Scientist: The binder covers a helix and the neighbouring strands on a type 3 haloacid dehalogenase domain hydrolase from Hippea.

The target sequence is MKFSVDGKEFNFKYIISDYTGTLSEHSKLIPCVKEKIHKLKNRFEGIIVLTADTMGSAEKELSNLNIELKILNENTAIQKREFIESLGAENCIALGNGNNDIEMFKVAGLSLAIVNKDGCNAKLIQHADLVFNSICDALDALINSKILISLLRN

The starting design, an 89-residue minibinder, is MGARNYGKMTRRELLRELREILRSAGRYGARAAFFVEIGVYLLAISARTEEDRADLRELRRLAERAARANPDFRSVVEYTEKNMAARAQ

Predicted starting complex, target first:
């Protein structure tokens, strides 16, 4: 995904997202997510969901999207950060809502805090570049870069 | 084992890194297995040629051997198979 803000060029290759409370609320995938992720697949080299959810709800809800789902099972916060650092963190747009997203946000090229009905960690917001009160609106900003440019420009 | 930016490596450099870890799996732990999985993901999403796919098959074979020598690498076998299958025609 390429765009320019205030004469600076950006080229993000990956979307990295938490599942619980970011793409889902009350343990169910938010209805807009499938369609909007489908629109984003051609603009990124990868869309990856990182989650500690071992109960299989993320796998079930995301099965038809053909995106990467990585289950994390130890130091989740550190594993999220190390995952995106290995991809090149500057190439990553990070989406999250939880305390275990803070380390990833500190290094991501762009970080979007999502405030859905499950809430959003207050410290995470302090490390976010942007805050959305709907995952649907956040994904629309990634679909239409004019929305992102409007929020990032001086 | 320190973090590395695999995204800045060429495919050849990344393959060399992963082969080295898998061939010496007894010297490593679960953290190294996690990084091998990330490297496999990057090689899988960028695979374009039959040579690229053959490299992934080689890595799967090395992962199978690594898992026999060190159980921390069992997850690498499953992850490599999933990523190869997800991109099969």
């Amino acid at each position: 995904m390429k765009f320019s803000v205030d004469g600076k060029e950006f080229n993000f290759k990956y979307i990295i997202s938490d599942y619980t409370g970011t793409l889902s609320e009350h343990s169910k995938l938010i209805p807009c997510v499938k369609e909007k992720i489908h629109k984003l697949k051609n603009r990124f080299e990868g869309i990856i969901v990182l989650t500690a959810d071992t109960m299989g709800s993320a796998e079930k809800e995301l099965s038809n999207l053909n995106i990467e789902l990585k289950i994390l099972n130890e130091n989740t916060a550190i594993q999220k950060r190390e995952f995106i650092e290995s991809l090149g963190a500057e190439n990553c747009i990070a989406l999250g809502n939880g305390n275990n997203d803070i380390e990833m946000f500190k290094v991501a090229g762009l970080s979007l805090a999502i405030v859905n009905k499950d809430g959003c960690n207050a410290k995470l917001i302090q490390h976010a570049d942007l805050v959305f009160n709907s995952i649907c609106d956040a994904l629309d900003a990634l679909i239409n870069s004019k929305i992102l440019i409007s929020l990032l420009r001086n | 084992m320190g973090a590395r930016n695999y995204g800045k490596m060429t495919r050849r450099e990344l393959l060399r890194e992963l082969r080295e870890i898998l061939r010496s799996a007894g010297r490593y732990g679960a953290r190294a297995a996690f990084f091998v999985e990330i490297g496999v993901y990057l090689l899988a999403i960028s695979a374009r040629t039959e040579e690229d796919r053959a490299d992934l098959r080689e890595l799967r074979r090395l992962a199978e051997r690594a898992a026999r020598a060190n159980p921390d690498f069992r997850s690498v076998v499953e992850y490599t198979e999933k990523n190869m299958a997800a991109r099969a025609q």

What is that surface like?

Colleague: The target's helix presents Q79, E82, F83, S86 and L87, and its strands add I48, E68, K70 and L72, mixing hydrophobic patches with charges. The binder meets them with its second and fourth helices and N-terminal loop. All structures and binding effects here are computed predictions, not experimental findings.

Scientist: The first round changes binder R to Q at position 31. This arginine, in the second helix, forms a salt bridge with target E82. Tighter or looser?

Colleague: Looser, by prediction. Glutamine still hydrogen-bonds to E82 but has no charge, which probably weakens the pairing.

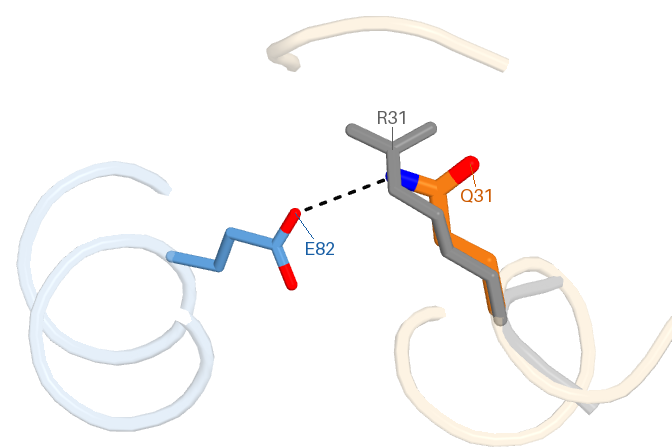
R to Q at position 31 beside target E82, with the old side chain gray, the new one orange and target residues blue. Throughout, dashed lines are the polar contacts of just the one model drawn; the discussion ignores those that don't recur across predictions.

Scientist: How do G to Q at position 7 and F to E at position 34 look? Loop residue G7 bonds backbone to backbone with target S86, while F34 rests against target K70, L72, Q79 and F83.

Colleague: Very poor: predicted binding deteriorates sharply, and no reliable bound arrangement emerges. Burying a charge where a ring sat could be costly, as could replacing a flexible glycine, but the effects can't be separated.

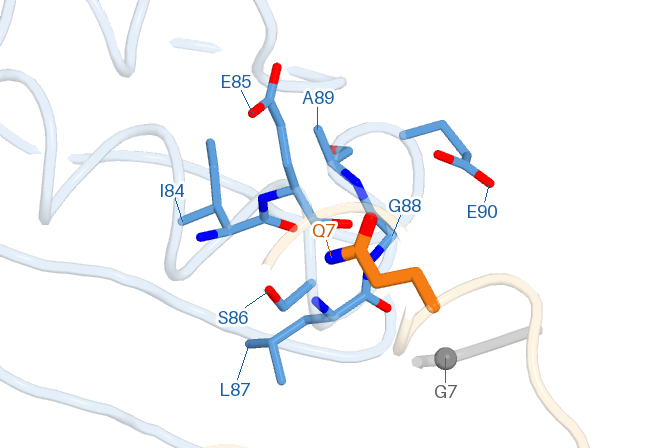
G to Q at position 7, laid onto the earlier design's pose near target residues I84 to E90.

Scientist: Good or bad: E to D at position 37 with A to V at position 86? E37 forms a salt bridge with target K70; A86, in the fourth helix, has no lasting contact.

Colleague: Bad, in the model. D37 keeps the bridge and V86 grazes target N66, so contacts don't explain it. Both new residues are poorer helix formers, which may matter.

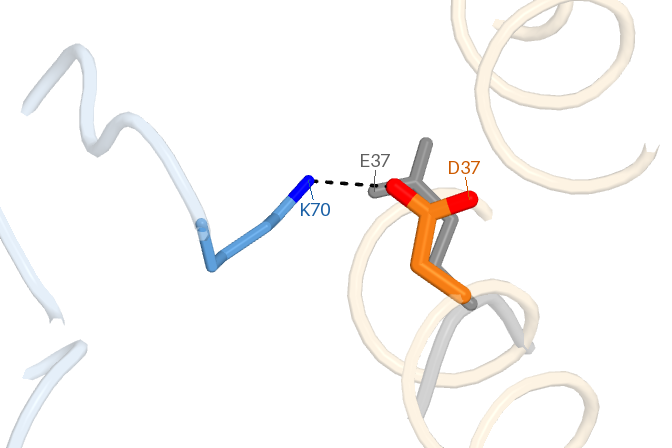
E to D at position 37, beside target K70.

Scientist: Would R to L at position 87 be preferred? That fourth-helix arginine has no consistent partner.

Colleague: No, predicted binding is about equal. Leucine finds no partner either, so the starting design remains the best design so far.

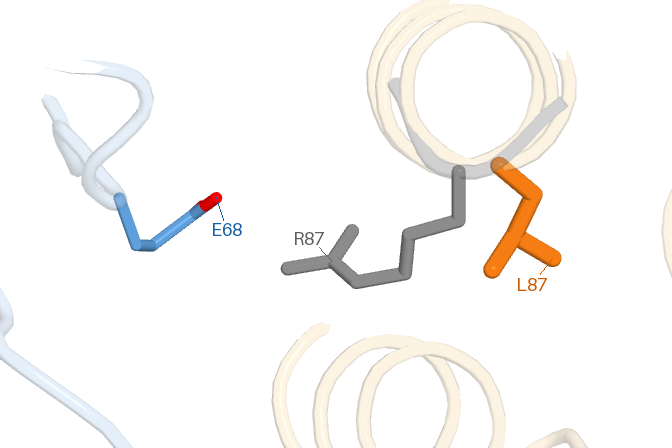
R to L at position 87, with target E68.

Scientist: F to Y at position 34 alters the ring lying against target K70, L72, Q79 and F83. Tighter or looser?

Colleague: Neither; it is expected to bind about as well, and isn't kept. Tyrosine preserves the packing and hydrogen-bonds to Q79's backbone. The hydroxyl may only repay the cost of shedding its water.

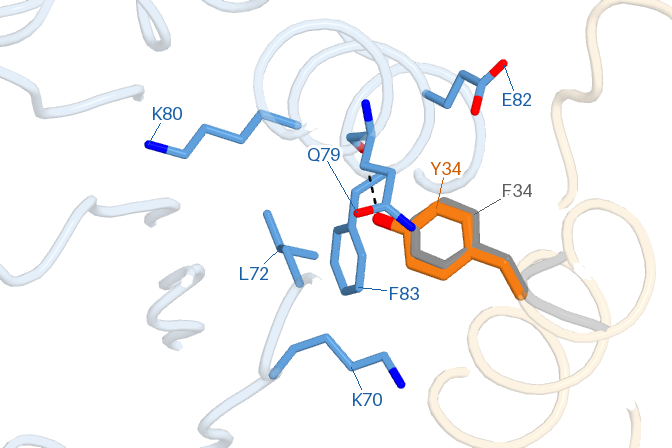
F to Y at position 34, among target K70, L72, Q79, E82 and F83.

Scientist: How does F to N at position 35 look? The ring lies against target E82.

Colleague: Much worse for computed binding. Asparagine hardly reaches E82. Despite new contacts elsewhere, binder Y6 loses its backbone bond to target S86, F34 leaves target F83, and I38 leaves S86. The ring probably helps seat its neighbours.

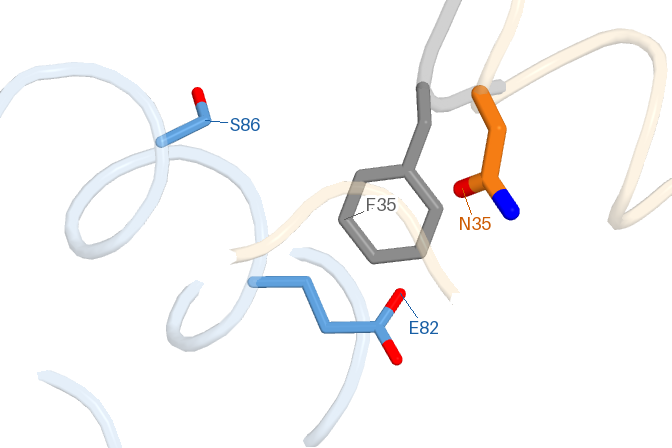
F to N at position 35, beside target E82 and S86.

Scientist: Good or bad: A to G at position 3 with R to Y at position 4? Both loop residues brush target E85, and R4 also brushes S86.

Colleague: Very bad, the model says. G3 loses its light contact, Y4 keeps arginine's, and binder F35 gains S86. That explains little, though a floppier loop or lost positive charge near E85 might contribute.

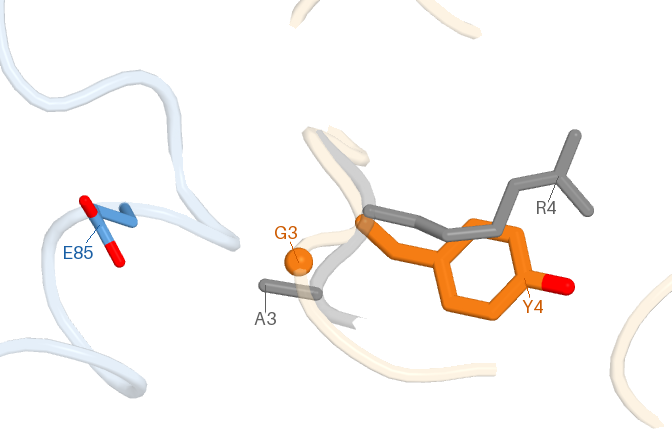
A to G at position 3 and R to Y at position 4, near target E85.

Scientist: Would E to R at position 37, the partner of target K70, be preferred?

Colleague: No, the best design so far is predicted to bind far better. The variant has no dependable placement, plausibly because arginine repels the lysine that glutamate attracted.

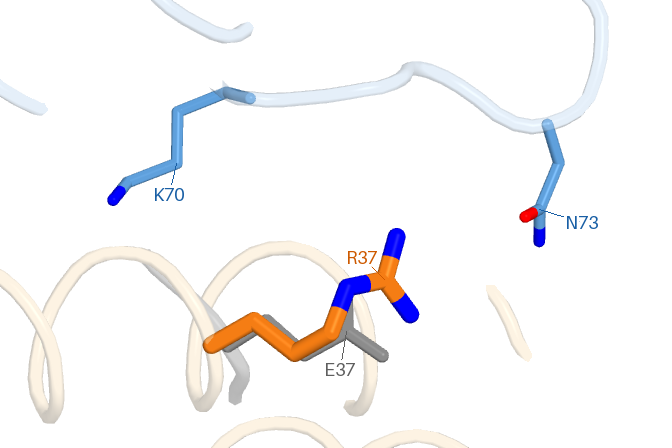
E to R at position 37, with target K70 and N73.

Scientist: L to W at position 42 replaces a second-helix leucine touching target L87. Tighter or looser?

Colleague: Far looser in the prediction, with no convincing complex. Tryptophan is probably too bulky here.

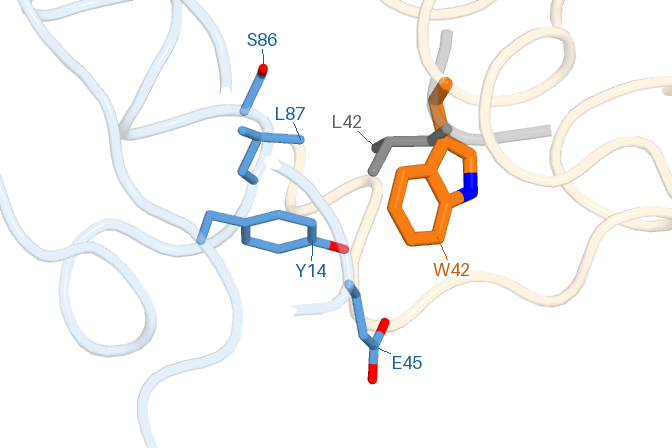
L to W at position 42, near target Y14, E45, S86 and L87.

Scientist: How do Y to F at position 6 and I to W at position 38 look? Y6 leans on target S86 and bonds to its backbone; I38 sits against target F83 and S86.

Colleague: Very poor: modelled binding drops steeply, and the binder's position becomes uncertain. Crowding by tryptophan seems likelier than a missing hydroxyl, but neither edit appears alone.

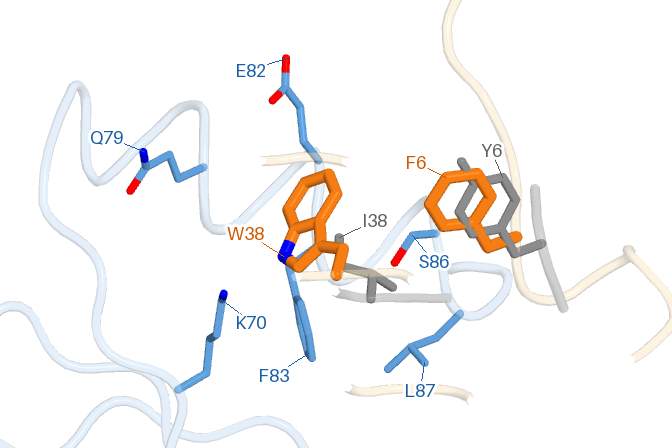
Y to F at position 6 and I to W at position 38, with target E82, F83, S86 and L87.

Scientist: Good or bad: Y to L at position 41 with A to K at position 86? Y41, in the second helix, contacts target I48 and E68; A86 has no steady partner.

Colleague: Good, by prediction, and both edits carry forward. L41 keeps those contacts and adds target F83. K86 forms a salt bridge with E68 and hydrogen-bonds to target I67's backbone. Binder Y79 releases E68, while I45 and R87 engage it, and L42 reaches target Y14. Better hydrophobic fit and charge pairing could both contribute.

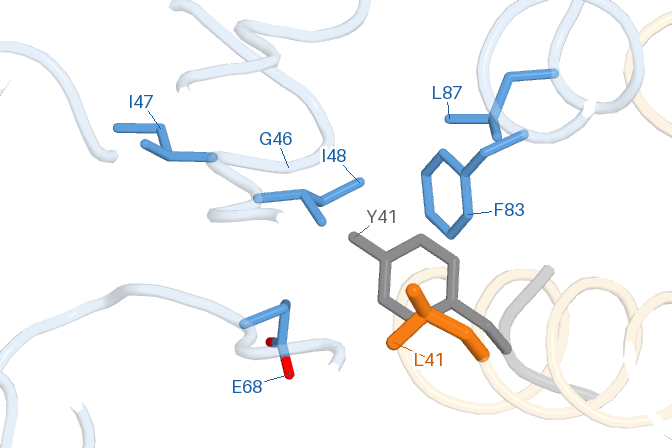
Y to L at position 41, among target I48, E68, F83 and L87.

Scientist: Would E to A at position 78 be preferred? That fourth-helix glutamate makes no regular target contact.

Colleague: No, neither is predicted to bind better, so glutamate stays. Alanine is equally uninvolved.

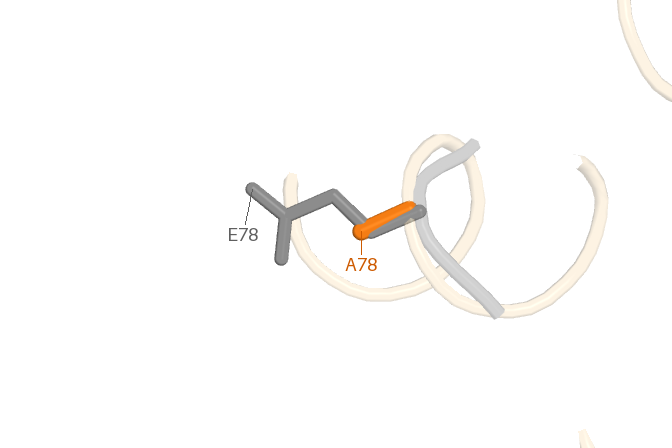
E to A at position 78, with no target residue close enough to draw.

Scientist: This round pairs K to R at position 8 with R to T at position 31. Loop residue K8 skims target E90, and R31 pairs with target E82. Tighter or looser?

Colleague: Much looser, as modelled. R8 gains a salt bridge with E90, but T31 loses E82. The first round makes that loss the likelier cause, without proving it.

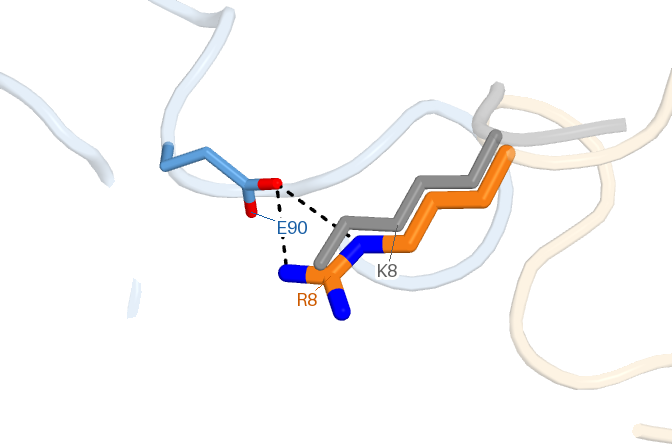
K to R at position 8, beside target E90.

Scientist: How does R to K at position 4 look? In the best design so far, this arginine has a backbone hydrogen bond with target S86.

Colleague: Promising: predicted binding improves, and the edit is kept. Lysine retains the charge but only grazes target E85 and S86, so the contacts don't account for the gain.

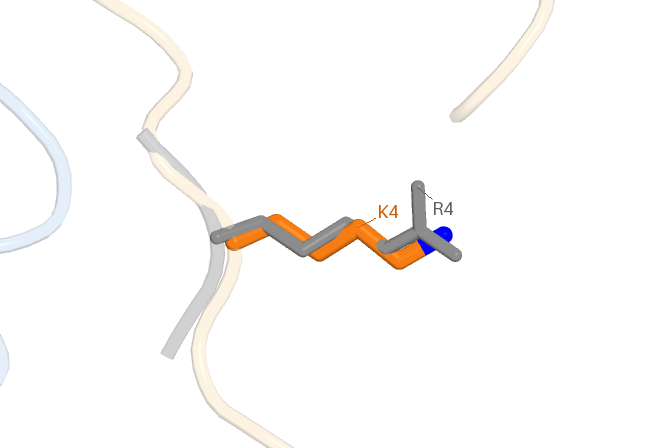
R to K at position 4, with no target residue close enough to draw.

Scientist: Good or bad: L back to Y at position 41, where leucine touches target I48, E68 and F83?

Colleague: Bad for predicted binding. Tyrosine loses F83. Binder Y79 returns from target L69's backbone to E68, while I45 and R87 lose E68. Since K86 is still present, leucine appears to help in its own right, perhaps by letting its neighbours settle around E68.

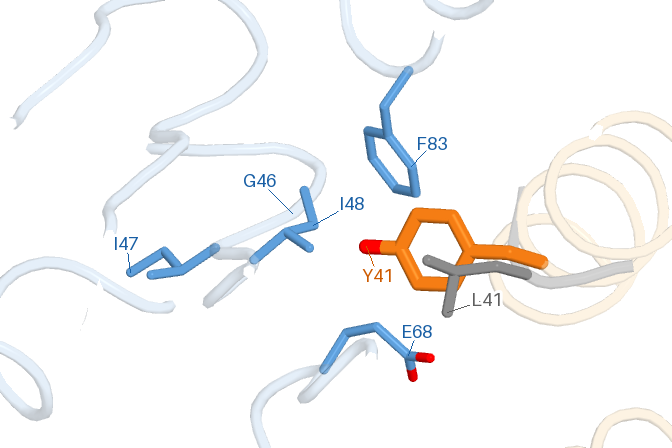
L to Y at position 41, among target I48, E68 and F83.

Scientist: Would R to Q at position 31 be preferred in this background? Arginine still pairs with target E82.

Colleague: No, the best design so far wins by a wide computed margin. Again a neutral hydrogen bond replaces the salt bridge, and binder Y6 also stops packing against target S86. The charge seems important in both backgrounds.

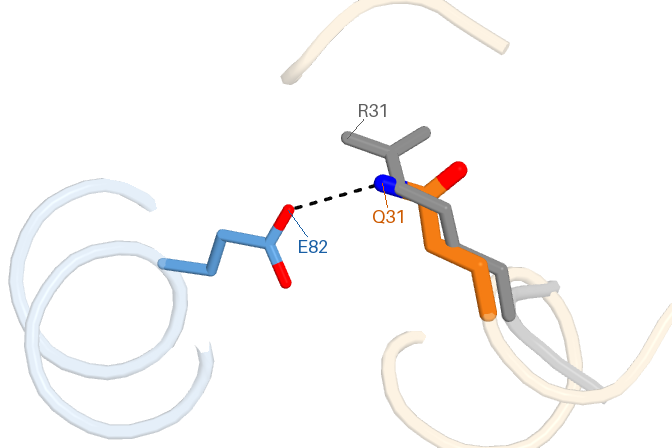
R to Q at position 31, beside target E82.

Scientist: Which design is best overall?

Colleague: The one with R to K at position 4, Y to L at position 41 and A to K at position 86. It is predicted to bind better than the start, with a confidently modelled interface.

Its sequence is MGAKNYGKMTRRELLRELREILRSAGRYGARAAFFVEIGVLLLAISARTEEDRADLRELRRLAERAARANPDFRSVVEYTEKNMAKRAQ

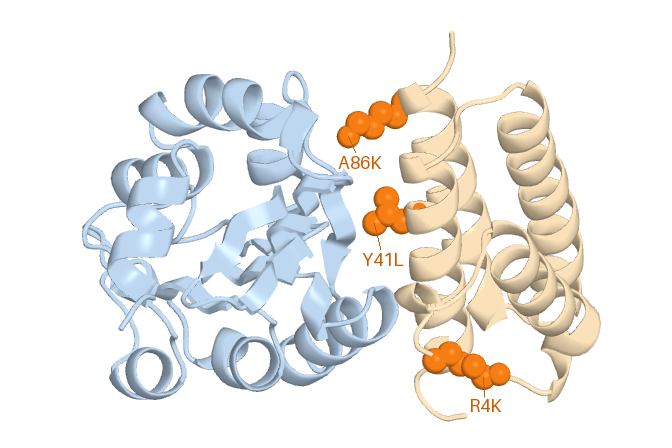
The final complex, with the target pale blue, the binder pale orange and side chains that differ from the start as orange spheres.

Scientist: So what does this target want from a binder?

Colleague: The predictions favor a hydrophobic second-helix face bordered by matched charges. On the binder, that means phenylalanine or tyrosine at 34, phenylalanine at 35, and aliphatic I38, L41 and L42 over target F83, I48 and L87. They favor R31 opposite target E82 and E37 opposite target K70. K86 and R87 flank target E68, though their separate contributions there are unknown. The loop does best with lysine at 4, and its residues 5 to 7 hydrogen-bond to the backbone of target S86 and G88.

The predictions disfavor removing the charge at 31, reversing it at 37, asparagine at 35, tyrosine at 41 and tryptophan at 42. Glutamate at 34 and tryptophan at 38 are also suspect, though each appears only alongside another edit.